# Side-chain choices in a minibinder for an AsnC/Lrp ligand-binding domain

This site asks a binder to satisfy several kinds of chemistry at once. A strand offers backbone groups for hydrogen bonding, nonpolar side chains lie beside it, and basic and amide side chains surround them. The target is an AsnC/Lrp ligand-binding domain-containing transcription regulator from the Terrabacteria group.

Target sequence: MVRPGHPLAQESPRRFSAYVFVSCYQPKRVREALSQLPGVTKAHVLMGASEVALVIEEKNLASLQMRLSEVQATPGVRKLSVKVAA

Starting minibinder, 94 residues: SNPGFPPIFEFEVIEDAEKTPKEKIKAKKKFIKAVKKGIKDLKKWAKYYASLASQSEAAKKIAQYMQDFIKQFKKDLKVFKKQLKQMIKDYKAQ

Predicted starting complex, target first:
């Protein structure tokens, strides 16, 4: 029998992934800096492209936007392209 | 991650300090439109997987996961629409 009235812990959240493609100067340095940001689970320099590919995991789109602001503010970052997947 | 599935939606970053206030508003509108389309696509997929739920426990769970994202993204959308209204109000006041 389910106990009425007892709140379940907030969903240990269903996180989604965002694939973020970062056009940048000095991609090895940018990759290292971006890999340290919260939520960034993967960061790779794309071969020959002056680009870093990130995987970011977040619980909601608002937190994703906050994280993307931090990515944009990282020295050497030029542009971001984001693809959200669930 | 799941590299074999198409993305739900795509967008460029809307928080670019170099954009004019008017450009920021346009970017916010475009982002909101992308989120709305993403929610619509999620609803389509949730319905598809729900139709398979009697045959597959995996499909049932996928449908539930998609409903959870729909709920969360609708909450986010409400926040973004309020932000857009405020941005427009601030622009008109300058």
């Amino acid at each position: 029998m389910v106990r009425p009235g007892h709140p379940l812990a907030q969903e240990s959240p269903r996180r989604f992934s965002a694939y973020v493609f970062v056009s940048c100067y000095q991609p090895k340095r940018v990759r290292e800096a971006l890999s340290q940001l919260p939520g960034v689970t993967k960061a790779h320099v794309l071969m020959g492209a002056s680009e870093v590919a990130l995987v970011i995991e977040e619980k909601n789109l608002a937190s994703l936007q906050m994280r993307l602001s931090e990515v944009q503010a990282t020295p050497g970052v030029r542009k971001l392209s984001v693809k959200v997947a669930a | 991650s799941n590299p074999g599935f198409p993305p739900i939606f795509e967008f460029e970053v809307i928080e670019d300090a170099e954009k004019t206030p008017k450009e920021k508003i346009k970017a916010k509108k475009k982002f909101i439109k992308a989120v709305k389309k993403g929610i619509k696509d999620l609803k389509k997929w949730a319905k598809y997987y729900a139709s398979l739920a009697s045959q597959s426990e995996a499909a049932k769970k996928i449908a539930q996961y998609m409903q959870d994202f729909i709920k969360q993204f609708k909450k986010d959308l409400k926040v973004f629409k309020k932000q857009l209204k405020q941005m427009i109000k601030d622009y008109k006041a300058q």

All structures and changes in binding described here come from computation, not experiment.

In the starting model, the binder's strand pairs with target V82 and V84. Its first helix rests against target L61 and Q65, and its second runs across target R14, F16, N60 and L61. Each step makes one edit to the running best, which at first is the starting design.

## 1. F9Q

F9Q greatly reduces predicted binding. In the binder's strand, F9 lies against target L61 and V84 and forms a backbone hydrogen bond with V84. With glutamine, the binder cannot be placed reliably, perhaps because a polar amide is a poor partner for these nonpolar side chains. The starting design is retained.

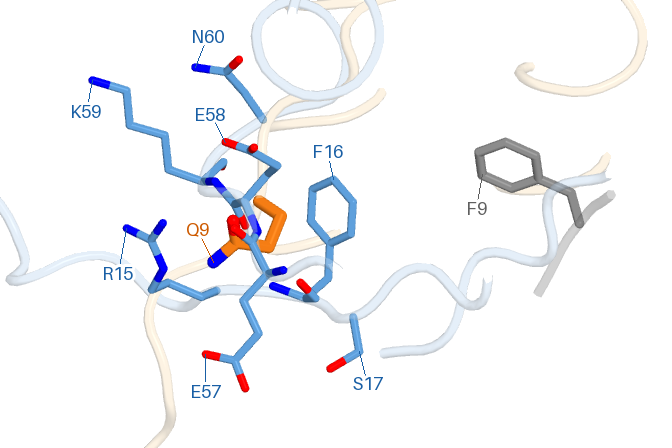
F9Q laid onto the earlier pose, with the old side chain gray, the new one orange, and target residues including F16, K59 and N60 blue. Only one of the repeated predictions is pictured each time, with dashes for its possible hydrogen bonds; the description keeps to bonds found in a majority of the models.

## 2. E15Q

With E15Q, predicted binding is sharply reduced. Binder E15, farther along the strand, only grazes target S69 and Q72, yet the variant has no dependable pose. The edit removes a charge while nearly preserving shape, but such light contacts do not explain the loss. E15 stays.

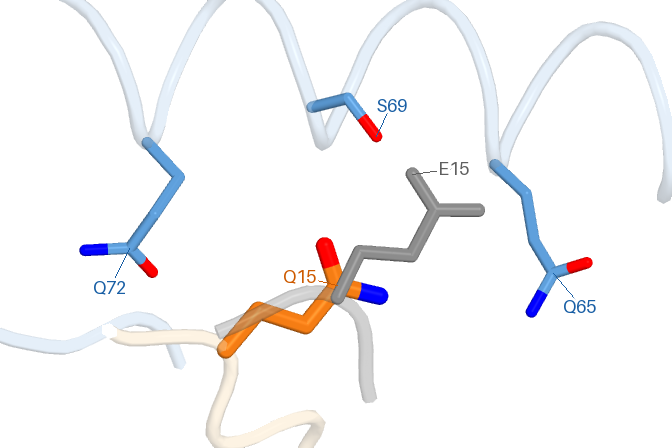
E15Q laid onto the earlier pose, beside target Q65, S69 and Q72.

## 3. E10V

E10V greatly improves predicted binding and gives a new running best. In the binder's strand, E10 leans on target K83, whereas V10 packs against target V84 and A85 and makes a backbone hydrogen bond with V84.

The pose shifts as well. Binder I8 changes its backbone partner from target V84 to A86, binder F9 leaves target L61 for K83, and binder F11 takes over against L61. In effect, the strand slides by about two residues. Valine is nonpolar and branched close to the backbone, a shape that suits strands, and it plausibly favors this new alignment.

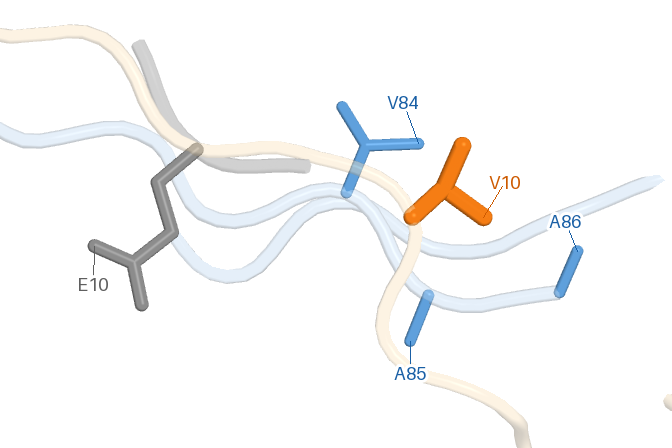
E10V with target V84, A85 and A86, the old binder laid onto the new pose.

## 4. D76M

Predicted binding is strongly reduced by D76M. In the binder's second helix, D76 touches target N60 and L61 and hydrogen-bonds to the backbone of L61. Methionine is a poor hydrogen-bond acceptor, which may be why the variant finds no convincing position. The E10V design remains the running best.

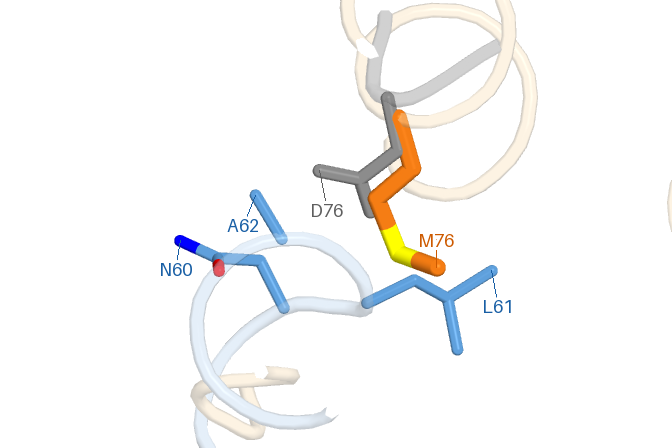
D76M laid onto the earlier pose, near target N60, L61 and A62.

## 5. E12W

E12W leaves predicted binding much reduced and is set aside. In the shifted strand, binder E12 lies against target K83. With tryptophan, the modelled complex becomes uncertain. The ring's bulk could be a problem, as could the removal of an acid from beside a lysine.

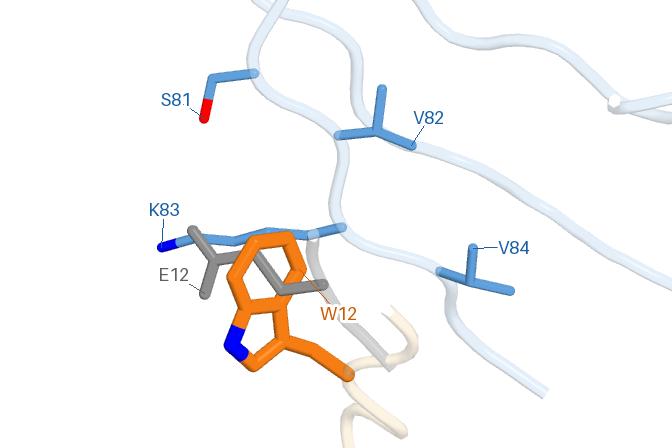
E12W with target S81, V82, K83 and V84.

## 6. E12V

E12V also reduces predicted binding by a wide margin, so E12 stays. Where the binder's glutamate meets target K83, valine yields no reliable pose. Since a small, strand-friendly side chain fares as poorly as a large ring, bulk alone is an unlikely explanation. Both results fit a preference for negative charge or polarity near K83, although no salt bridge is modelled there.

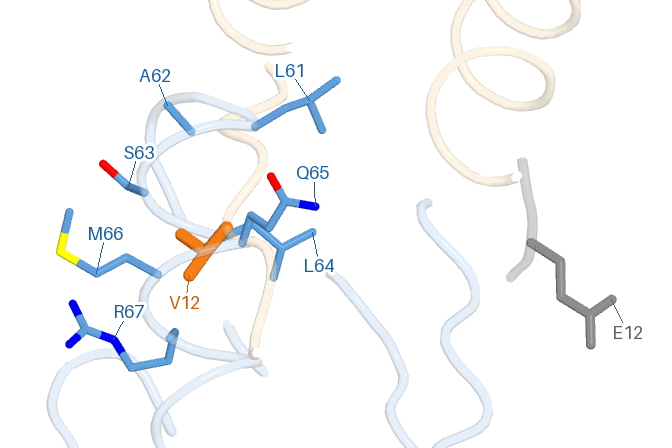
E12V laid onto the earlier pose, with target residues L61 through R67.

## 7. V13D

After V13D, predicted binding is greatly reduced, and the edit is dropped. Binder V13 pairs with the backbone of target V82 and packs against that residue, while the aspartate variant has no trustworthy placement. Aspartate generally suits strands poorly, and here it would probably also have to shed water beside a nonpolar neighbor.

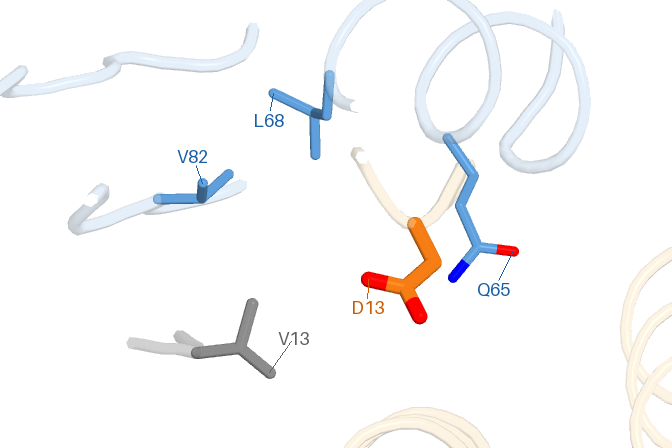
V13D laid onto the earlier pose, near target Q65, L68 and V82.

## 8. F11Y

F11Y sharply reduces predicted binding. From the binder's strand, F11 contacts target L61 and V84 and shares a backbone hydrogen bond with V84. Tyrosine adds only a hydroxyl, yet leaves the pose in doubt. The ring's surroundings may offer that group neither room nor a hydrogen-bond partner. F11 is kept.

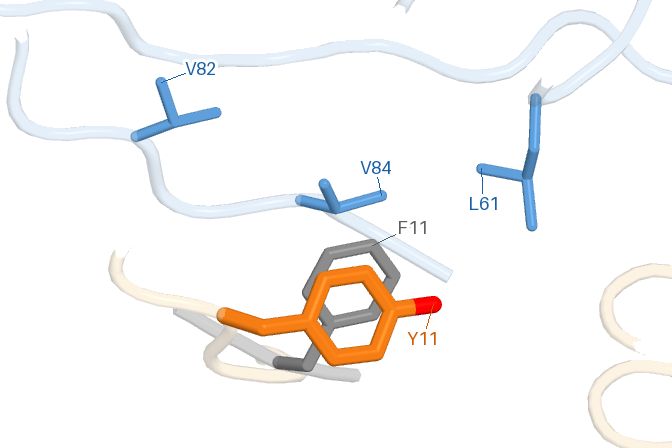
F11Y with target L61, V82 and V84.

## 9. F80L

Predicted binding is improved by F80L, which joins E10V in the running best. In the binder's second helix, F80 touches target L61 and A62. Leucine keeps both contacts and adds target Q65, suggesting that a smaller, branched side chain fits this helix surface better.

Contacts also change at a distance. Binder E18 gains a hydrogen bond to target S69, and the backbone of binder D16 gains one to target Q72, while binder E15 trades its hydrogen bond to Q72 for packing. Binder A17 and F69 lose touch with target V77 and R15, respectively. The benefit may therefore not be wholly local.

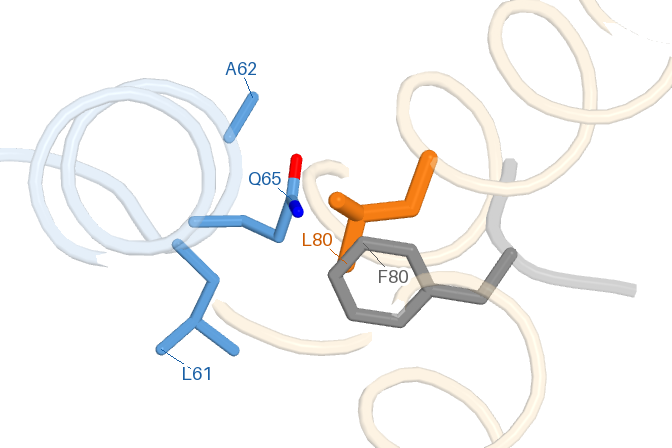
F80L with target L61, A62 and Q65.

## 10. D76E

With D76E, predicted binding is heavily reduced, and the running best stands. Binder D76 sits against target N60 and L61 and bonds to the L61 backbone. E76 makes no lasting target contact, and the binder adopts a different pose. Glutamate keeps the charge but is one methylene longer, so this position appears to depend on exact reach.

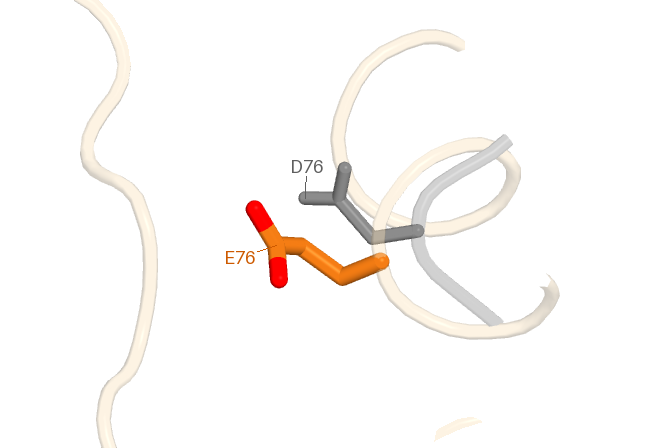
D76E with the old binder laid onto the new pose and no target residue near enough to draw.

## 11. F11N

F11N greatly reduces predicted binding and is not carried forward. The binder gives up the ring that covers target L61 and V84, and no well-defined complex emerges. Asparagine is small and polar, while tyrosine keeps the ring and adds a polar tip. Together, the two results suggest a need for a fully nonpolar side chain here.

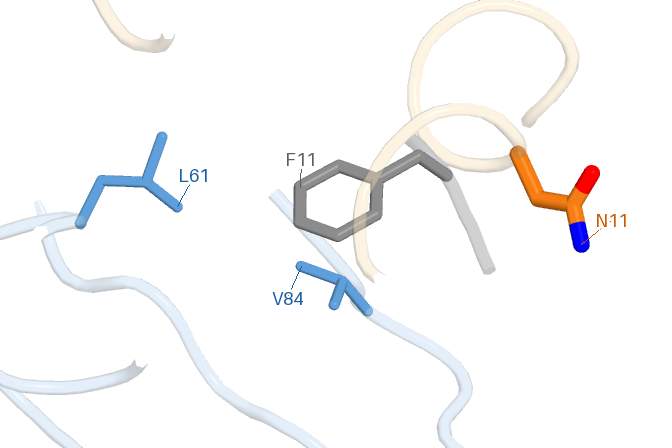
F11N with target L61 and V84.

## 12. F73R

Predicted binding is much reduced with F73R. From the binder's second helix, F73 spans target F16 and L61, whereas the arginine variant cannot be positioned with confidence. Arginine would bring a charge to this hydrophobic patch, a likely reason for the loss. F73 remains.

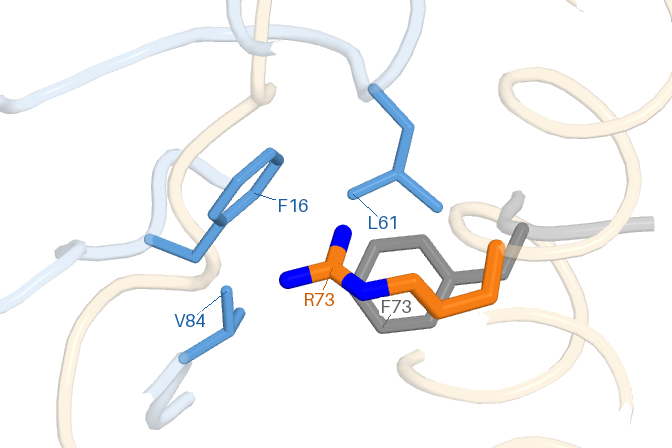
F73R laid onto the earlier pose, near target F16, L61 and V84.

## 13. F69D

F69D strongly reduces predicted binding, so F69 is retained. This ring in the binder's second helix rests on target R14, F16 and A86. Aspartate replaces that packing with a salt bridge to R14. The binder's strand also loses contacts, including the backbone bond from I8 to target A86 and the packing of V10 against target V84. The new charge pair apparently cannot make up for the lost nonpolar contact.

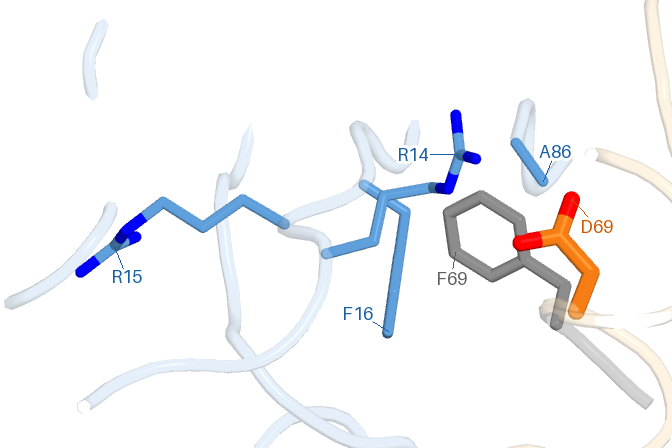
F69D with target R14, R15, F16 and A86.

## 14. K28Q

K28Q leaves predicted binding essentially unchanged and is not adopted. In the binder's first helix, K28 both packs against and hydrogen-bonds to target Q65, and glutamine keeps only the hydrogen bond. Binder residues E15 through E18 gain some contacts and lose others around target S69, Q72 and V77. A neutral polar group seems to serve about as well as a charged one here.

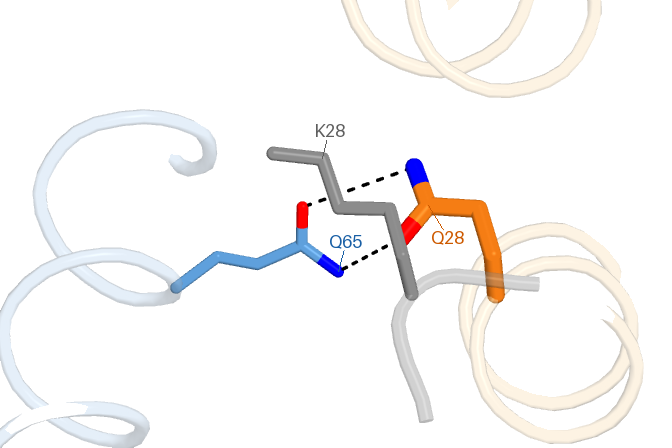
K28Q with target Q65.

## 15. D76M

D76M, now made in the design carrying E10V/F80L, again greatly reduces predicted binding and is discarded. Binder D76 still contacts target N60 and bonds to the backbone of target L61, and methionine again leaves the placement uncertain. The nearby binder L80 does not appear to relieve the need for that hydrogen bond.

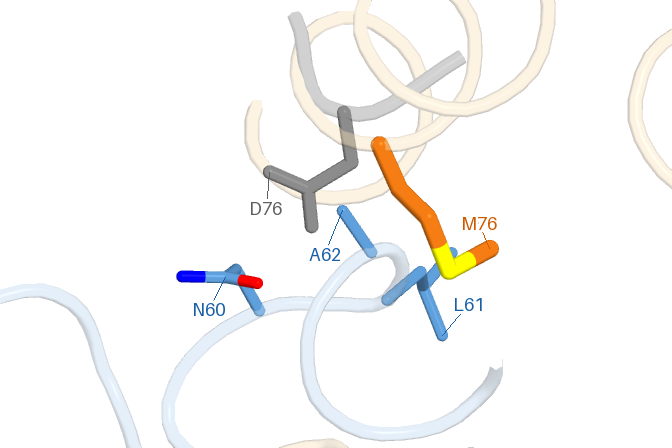
D76M laid onto the earlier pose, beside target N60, L61 and A62.

## 16. E18D

Predicted binding is sharply reduced by E18D. In the loop after the binder's strand, E18 packs against and hydrogen-bonds to target S69 and Q72, and its backbone bonds to that of Q72. D18 holds no steady contact. Neighboring binder A17 also loses its backbone bond and packing with target R78, so the shorter acid may disturb the loop more broadly. The running best is unaltered.

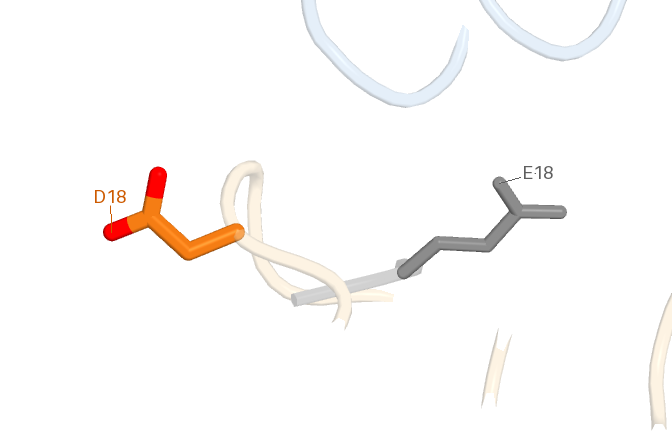
E18D with the old binder laid onto the new pose and no target residue within drawing range.

## 17. F69I

With F69I, predicted binding is about the same, and the running best keeps F69. Of the ring's contacts with target R14, F16 and A86, isoleucine retains only A86. Binder D68 also loses its salt bridge to target R14, and binder V10 its packing against target V84 and A85. The contacts do not explain why these losses cost so little, but comparison with F69D suggests that nonpolar character matters more here than aromaticity.

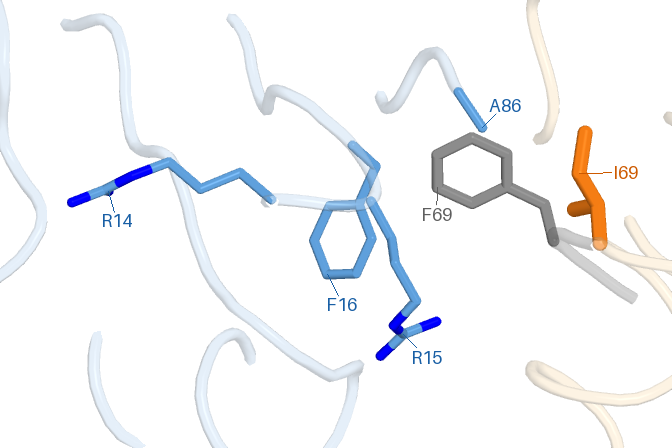
F69I with target R14, R15, F16 and A86.

## 18. E18A

E18A improves predicted binding and is kept. Alanine gives up the glutamate's side-chain hydrogen bonds to target S69 and Q72, but preserves the binder loop's backbone bond and packing with Q72. Binder E15 and D16 lose contacts with Q72, while D16 gains a salt bridge to target K79.

Lost side-chain hydrogen bonds therefore cannot by themselves account for the E18D result. More likely, alanine lets the loop backbone settle against the target, whereas aspartate holds a charge too close to it.

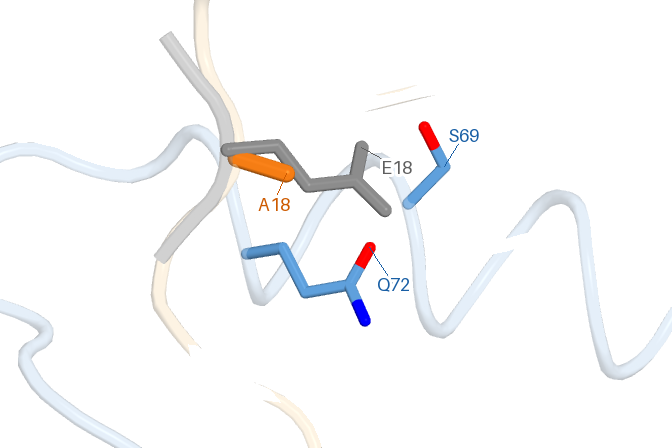
E18A with target S69 and Q72.

## What this target wants from a binder

The best design overall carries E10V/F80L/E18A. Its predicted binding is greatly improved over the start, and its interface is modelled with confidence.

Final sequence: SNPGFPPIFVFEVIEDAAKTPKEKIKAKKKFIKAVKKGIKDLKKWAKYYASLASQSEAAKKIAQYMQDFIKQFKKDLKVLKKQLKQMIKDYKAQ

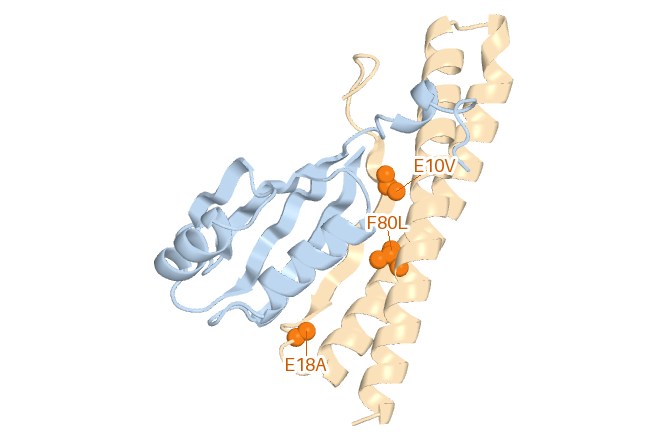
The whole final complex, with the target pale blue, the binder pale orange and the side chains from E10V/F80L/E18A as orange spheres.

The predictions favor a binder strand and loop whose backbone pairs with target A86, V84, V82, L80 and R78, then with Q72. Along this stretch of the binder, they favor valine at 10 and 13, glutamate at 12 beside target K83, and a small alanine at 18. Nonpolar replacements at 12 and aspartate at 13 or 18 fare badly. Binder F9 and E15 are both preferred to glutamine, though these comparisons come from before the strand shifts.

Around target L61, the models favor a nonpolar cluster of binder F11, F31, V35, F73 and L80, with F31 and V35 supported by contacts alone. Polar or charged groups are best avoided at 11 and 73, down to a single hydroxyl at 11, and leucine is preferred to phenylalanine at 80. Binder position 69 accepts phenylalanine or isoleucine, but aspartate is disfavored despite its salt bridge.

Among the polar contacts, the predictions strongly favor a short aspartate at binder position 76, bonded to the backbone of target L61, where neither glutamate nor methionine substitutes. Binder position 28 is more forgiving, with either lysine or glutamine supplying the hydrogen bond to target Q65.